# Nanobody design review: plasmid stabilization protein from Pseudomonadota

Target, the plasmid stabilization protein: MNYRIRFHPLVARDLDAIARWILDYAGPDAAARKLGEIEAAIATLKAMPHKGSLRDEIAPGLRAIPAGRKAVIAFVVDDDQREVLIYAVTYGGADWAMRSSARSR

Starting nanobody, numbered sequentially along the chain: EVQLVESGGGLVQPGRSLTLSCAASGFTLRILGSGWYRQAPGKQRELVAAIELGETTYADSVKGRFTISRDNAKNSIYLQMNSLRPEDTALYYCARLGQGGPDEYGVWGQGTQVTVSS

Predicted complex (target, then binder):
């Protein structure tokens, strides 16, 4: 049975900022490709929620995976509820560790 | 500026079809989910169809008749409505969906009226 994906409320801001930045920097095709890579990477967590190594020093249970180049998806897994909570999505060196720590509280 | 613009509504006879369109500007319809809600007079707004992470969801009342689709290049979603019934009459809204529906992260359109009448 697949895990459900949930998003921290501030992930909408993460995604909107990424889309706007890439659109401005590299155009609409590049933005669409990167958003597609992010979407696909998040979707893999439905069947394989325990990807990435644990980074408990940043936030309890935190895991991170890449989404192509320069993007990182930070999340935690709740095995009892079979859910993955996406804490943050970052692009271009933005500090996913700091975002994840702030949002885990 | 962020916008969702719905189009394609109208007056149709029962058994006919309509295609609704929704174009987004200023934000992406991907990842967090997007879809269609409708509200009939005197009723609560209800989910009709949604796409999230490659998966589609339909209200029981529209399964087999309505199909949601997404065109990522046009940053648009569509609702193909076949075999329309009078009970499908409603104002149809496009939305980006949040965790509990459109009210959390919601970006809403103005709505497009669909009226099914003999």
């Amino acid at each position: 049975m697949n895990y459900r994906i949930r998003f921290h409320p501030l992930v909408a801001r993460d995604l909107d900022a990424i889309a706007r930045w890439i659109l401005d920097y590299a155009g609409p095709d590049a933005a669409a490709r990167k958003l597609g890579e992010i979407e696909a990477a998040i979707a893999t967590l439905k069947a394989m929620p325990h990807k990435g190594s644990l980074r408990d020093e940043i936030a309890p249970g935190l895991r991170a995976i890449p989404a192509g180049r320069k993007a990182v998806i930070a999340f935690v897994v709740d095995d009892d509820q079979r859910e993955v909570l996406i804490y943050a999505v970052t692009y271009g060196g933005a500090d996913w560790a700091m975002r994840s720590s702030a949002r885990s509280r | 500026e962020v916008q969702l613009v719905e189009s394609g509504g109208g007056l149709v006879q029962p058994g006919r079809s309509l295609t609704l369109s929704c174009a987004a500007s200023g934000f992406t319809l991907r990842i967090l989910g997007s879809g269609w809600y409708r509200q009939a007079p005197g009723k609560q707004r209800e989910l009709v169809a949604a796409i999230e992470l490659g998966e589609t969801t339909y209200a029981d009342s529209v399964k087999g008749r309505f199909t949601i689709s997404r065109d990522n290049a046009k940053n648009s979603i569509y609702l193909q409505m076949n075999s329309l019934r009078p009970e499908d009459t409603a104002l149809y809204y496009c939305a980006r969906l949040g965790q509990g529906g459109p009210d959390e992260y919601g970006v809403w359109g103005q709505g497009t009226q669909v009226t099914v009448s003999s």

All structures and binding changes here come from a model's predictions of each variant's interface, not from measurements.

## CDR1 and the neighbouring loops

The first candidate gives the binder tyrosine in place of Leu32 in CDR1 and aspartate in place of Glu55 in CDR2. Predicted affinity falls sharply against the starting design, which remains the template. There, Leu32 rests against target Phe7, Ala12 and Leu15, and Glu55 forms a salt bridge with target Lys46. The candidate cannot be placed reliably, and the two mutations' effects cannot be separated here.

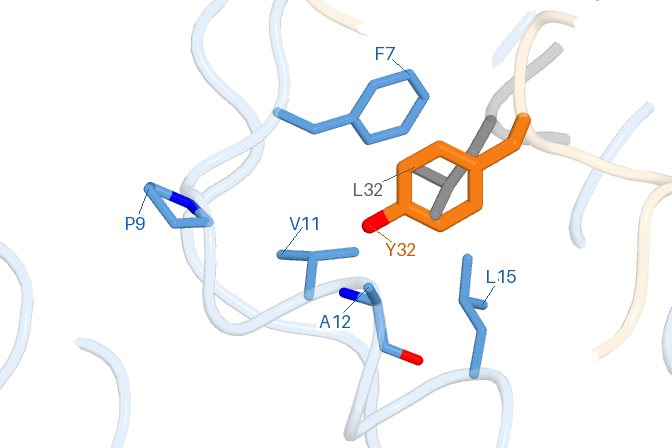
Tyrosine (orange) in place of binder Leu32 (gray), with target Phe7, Ala12, Leu15 and their neighbours in blue. In every panel, a dashed line is a polar contact in that particular model; the discussion ignores those that don't recur across predictions.

With leucine in place of Gly101 in CDR3, the binder ranks about the same. Neither residue keeps a steady contact with the target, and glycine stays.

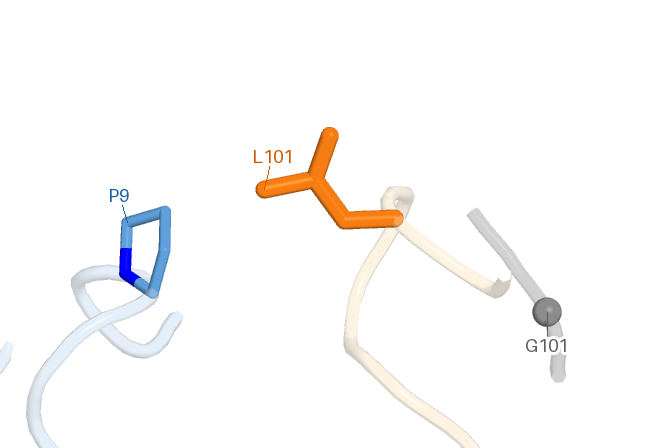
Leucine in place of Gly101 near target Pro9, with the old binder overlaid on the new pose.

Tyrosine in place of Leu32, now alone, is predicted to impair binding severely, and again no dependable pose emerges. This mutation is thus damaging without any change at Glu55. The nonpolar patch of target Phe7, Ala12 and Leu15 probably accommodates leucine better than a long, rigid ring.

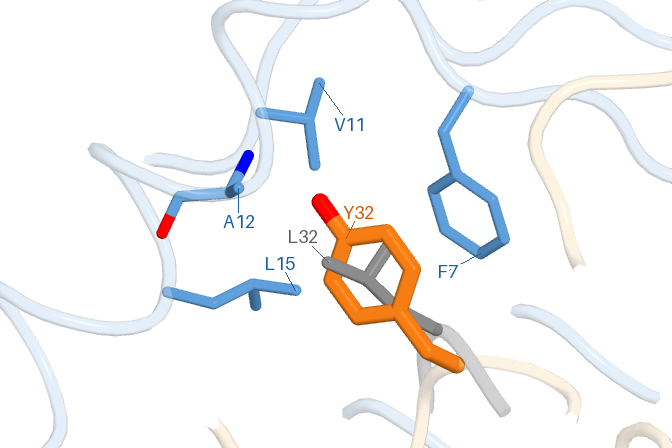
Tyrosine in place of Leu32, beside target Phe7, Val11, Ala12 and Leu15.

Asparagine in place of Arg96 in CDR3 ranks far lower. Arginine pairs with target Asp16, a salt bridge that a short, neutral amide cannot make. That loss is a plausible cause, though the candidate's pose is uncertain.

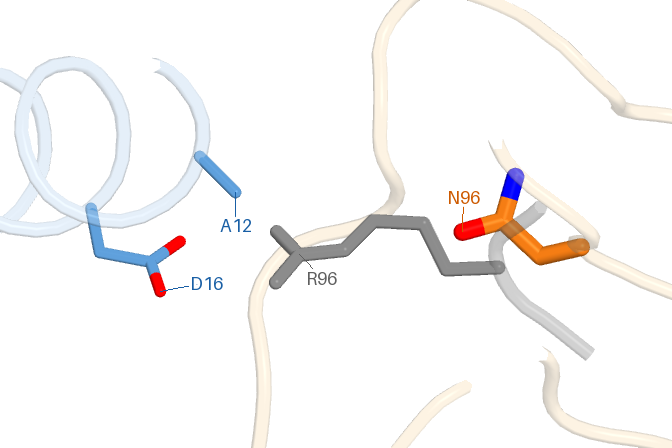
Asparagine in place of Arg96, near target Ala12 and Asp16.

With aspartate in place of Leu32, the modelled interface deteriorates badly. No trustworthy pose results, but putting a carboxylate where leucine meets target Phe7 and Leu15 would probably cost both hydration and hydrophobic contact.

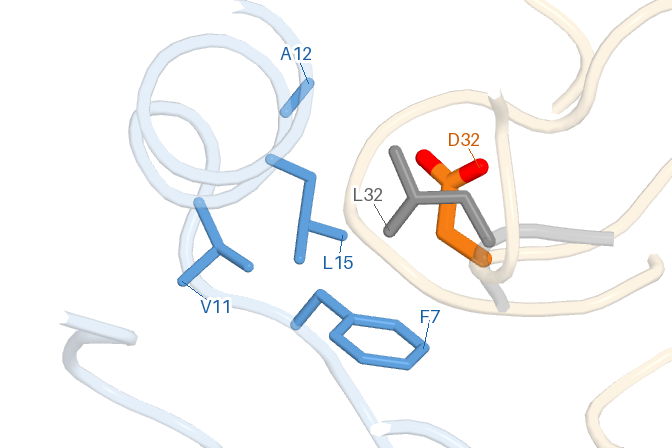
Aspartate in place of Leu32, with target Phe7, Val11, Ala12 and Leu15.

Leucine in place of Ile31 in CDR1 ranks far worse. Isoleucine touches target Phe7, Leu15, Leu35, Ile38 and Glu39, and its backbone hydrogen-bonds to that glutamate. Leucine loses the bond and the contact with target Phe7, which binder Leu53 now touches. Since the two side chains are isomers, shape appears to matter here as well as hydrophobicity.

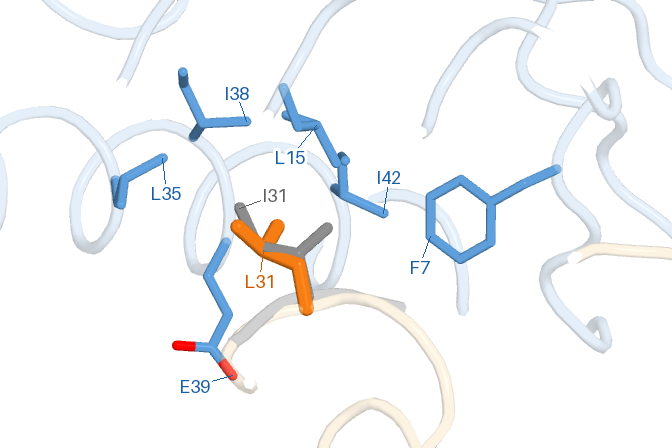
Leucine in place of Ile31, among target Phe7, Leu15, Leu35, Ile38 and Glu39.

## CDR2, the target strand and CDR3

Arginine in place of Glu52 in CDR2 comes with aspartate in place of Pro102 in CDR3, and predicted affinity rises. Glu52 only grazes target Ile5, Phe7 and Lys46, whereas arginine hydrogen-bonds to the strand backbone at target Ile5 and lies against Phe7. Binder position 102 has no steady contact either way. Binder Leu53 and Tyr105 lose their packing against target Lys46 and Pro9, respectively. Arginine's reach and hydrogen-bond donors suit an exposed backbone, but neither mutation is tested alone. Both enter the template.

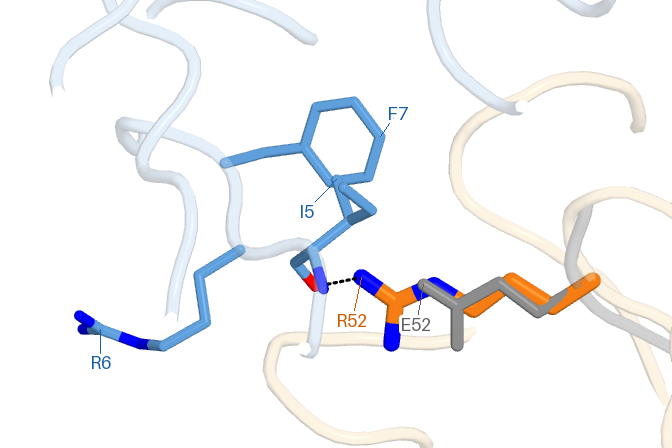
Arginine in place of Glu52, alongside target Ile5, Arg6 and Phe7.

Alanine in place of Gly100 in CDR3 leaves predicted affinity essentially unchanged and is not kept. Neither residue engages the target steadily, and binder Tyr105 loses its contact with target Ala12 at no evident cost.

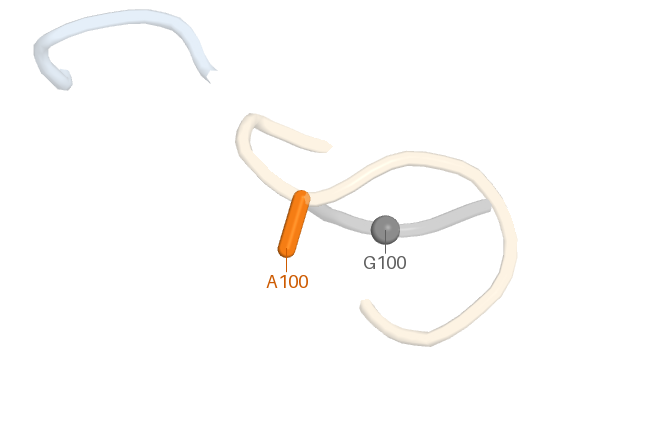
Alanine in place of Gly100, with no target residue near enough to draw.

Serine in place of Arg96 is predicted to impair binding greatly. The salt bridge to target Asp16 disappears, serine finds no lasting partner, and the binder shifts. Its Arg30, Ile31 and Tyr105 lose interactions with target Leu35, Glu39 and Ala12, respectively. Together with the asparagine result, this suggests that the charge pair anchors the pose.

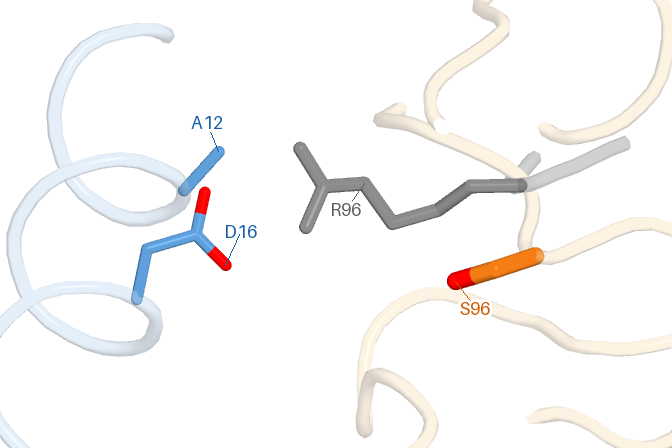
Serine in place of Arg96, near target Ala12 and Asp16.

## The target helices and the surrounding loops

The candidate with leucine in place of Arg30 in CDR1 ranks higher and becomes the template. Arginine hydrogen-bonds to the backbone of target Ala32, touches Leu35 and forms a salt bridge with Glu39. Leucine keeps only the contact with target Leu35, so the contacts alone do not explain the gain. A less flexible, nonpolar side chain may be cheaper to bury against this helix.

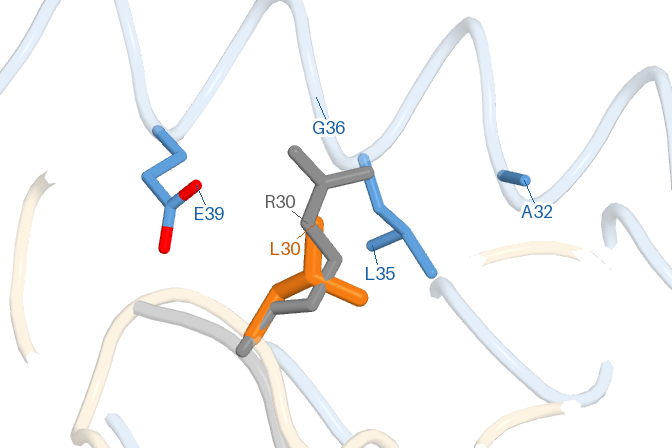
Leucine in place of Arg30, by target Ala32, Leu35, Gly36 and Glu39.

With glutamate in place of Gly26 in CDR1, predicted affinity falls. Glycine merely brushes target Asp16, while glutamate brings a like charge close to it. Binder Phe27 gains contact with target Ala19, but the binder's Arg96 salt bridge and Ile31 backbone hydrogen bond are lost. Repulsion is a likely cause.

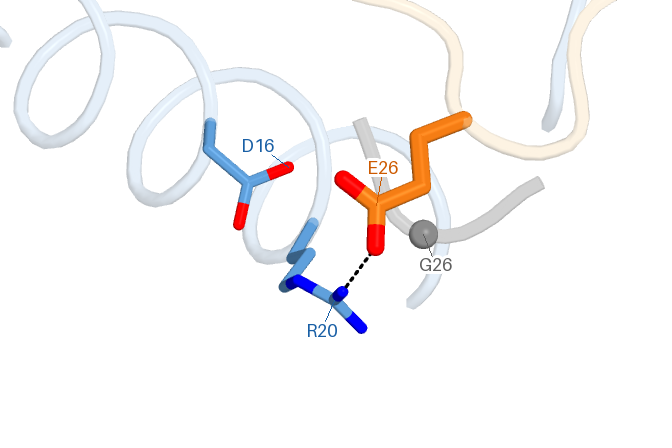
Glutamate in place of Gly26, near target Asp16 and Arg20.

Glutamine in place of Ile31, combined with leucine in place of Arg52, ranks far lower. The binder adopts a different pose, with Gln31 touching target Ala32 and Leu35 and bonding to the Ala32 backbone. Most of isoleucine's hydrophobic contacts are gone. Leu52 meets target Phe7 but cannot supply arginine's hydrogen bond to target Ile5. Either mutation could be responsible.

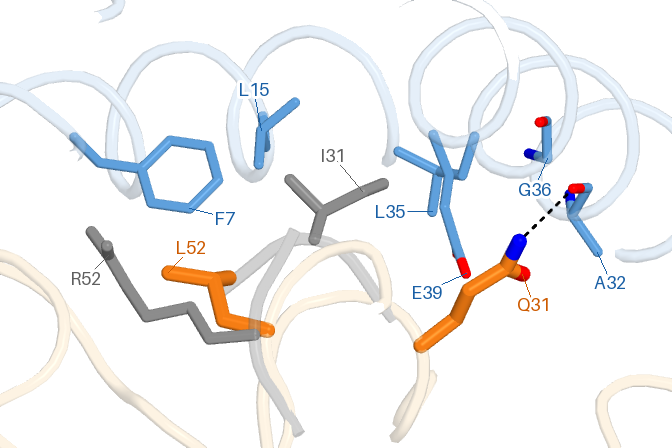
Glutamine in place of Ile31 and leucine in place of Arg52, with target Phe7, Ala32, Leu35 and Glu39, and the old binder overlaid on the new pose.

Leucine in place of Gly101, tried on the current template, again ranks about level and is not adopted. The position still has no stable partner, although binder Leu53 regains its packing against target Lys46.

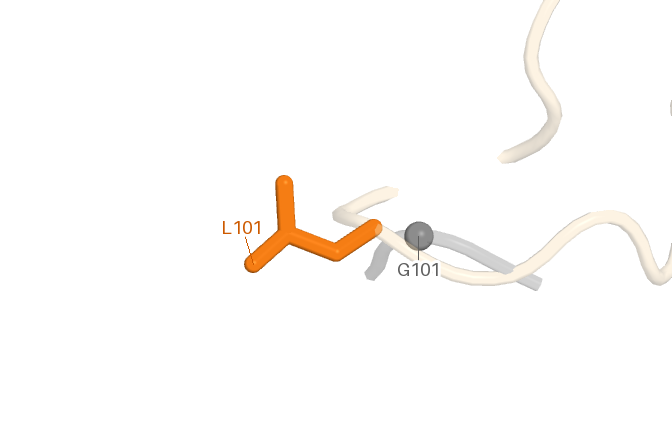
Leucine in place of Gly101, with no target residue within drawing range.

## CDR1 along the helix bearing target Asp16

With asparagine in place of Thr28 and phenylalanine in place of Leu32, the modelled interface deteriorates sharply. Threonine sits against target Ala19 and Leu35, whereas asparagine only skims target Asp16. Phenylalanine keeps leucine's partners and adds target Val11, but binder Ile31 loses its backbone hydrogen bond. The damage cannot be assigned to either mutation alone.

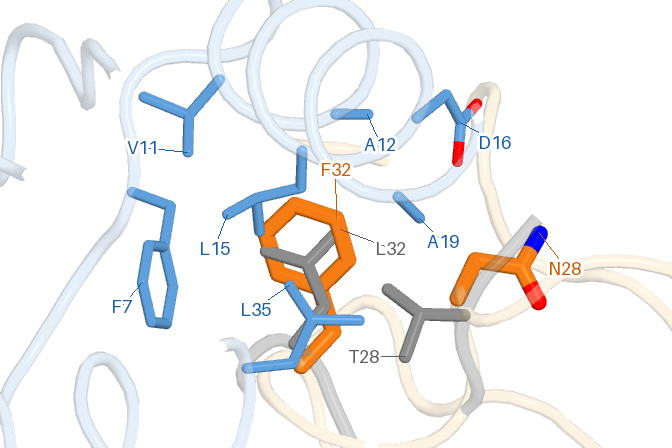
Asparagine in place of Thr28 and phenylalanine in place of Leu32, with target Phe7, Val11, Asp16, Ala19 and Leu35.

Tyrosine in place of Leu32 ranks far worse on this template too. It keeps contact with target Phe7, Ala12 and Leu15 and even hydrogen-bonds to the Ala12 backbone. These contacts do not account for the drop, though the ring may strain the fit.

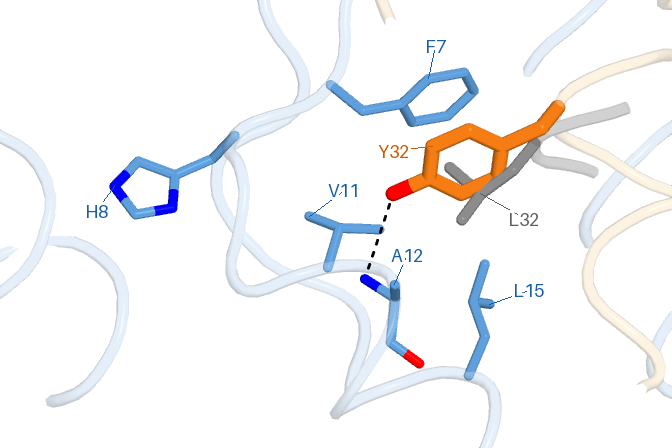
Tyrosine in place of Leu32, among target Phe7, His8, Val11, Ala12 and Leu15.

Glycine in place of Phe27 is predicted to improve binding and joins the template. Both residues make only glancing contact, phenylalanine with target Asp16 and glycine with Asp16 and Ala19. Elsewhere, the backbone of binder Thr28 gains a hydrogen bond to target Asp16, and framework Asn72 reaches target Ala32. Less bulk and more backbone freedom may let CDR1 settle against the helix.

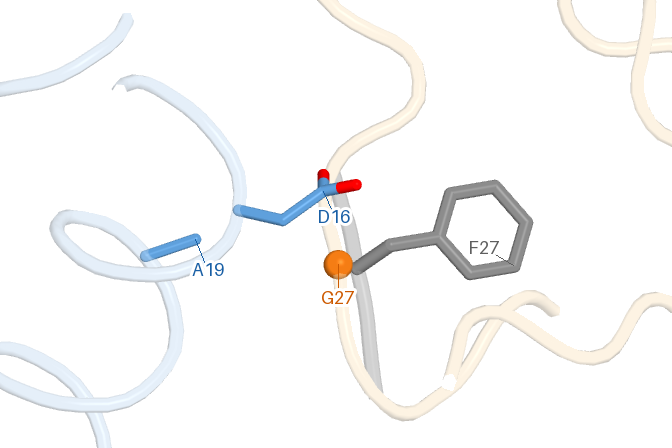
Glycine in place of Phe27, near target Asp16 and Ala19.

Phenylalanine in place of Leu32, on its own, ranks lower, so leucine stays. The ring again adds target Val11 to leucine's contacts, while binder Thr28 loses touch with target Ala19. The extra volume may displace the neighbouring part of the loop.

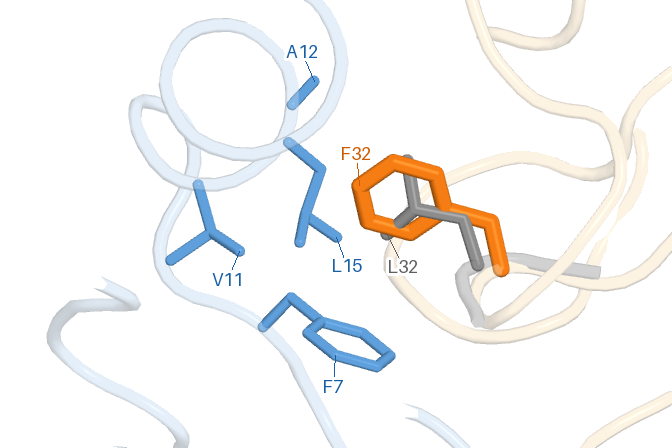
Phenylalanine in place of Leu32, beside target Phe7, Val11, Ala12 and Leu15.

## The whole interface

The best design ranks far higher than the start. It carries glycine in place of Phe27, leucine in place of Arg30, arginine in place of Glu52 and aspartate in place of Pro102.

Final sequence: EVQLVESGGGLVQPGRSLTLSCAASGGTLLILGSGWYRQAPGKQRELVAAIRLGETTYADSVKGRFTISRDNAKNSIYLQMNSLRPEDTALYYCARLGQGGDDEYGVWGQGTQVTVSS

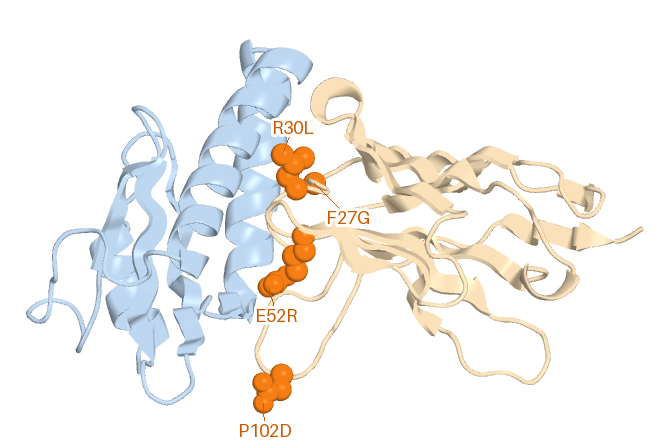
The final complex, with the target pale blue, the binder pale orange and the changed side chains as orange spheres.

The predictions favor a closely fitted aliphatic core in CDR1. In the confidently modelled final complex, binder Ile31 and Leu32 cover the patch around target Phe7 and Leu15, and binder Leu30 lies against target Leu35 and Glu39. Glycine is preferred to phenylalanine at binder position 27, next to Thr28 and its backbone bond to target Asp16.

Around that core, they favor arginine at binder position 96 to pair with target Asp16. Binder Arg52 bonds to the backbone of target Ile5, though its benefit is seen only together with Asp102. Binder Glu55 and Arg70 form salt bridges with target Lys46 and Glu39, respectively, but neither is tested separately.

The predictions argue against aromatic or acidic residues at binder position 32, even a change to leucine at 31, short neutral residues at 96, and negative charge at 26. The larger nonpolar residues tried at 100 and 101 bring no predicted gain.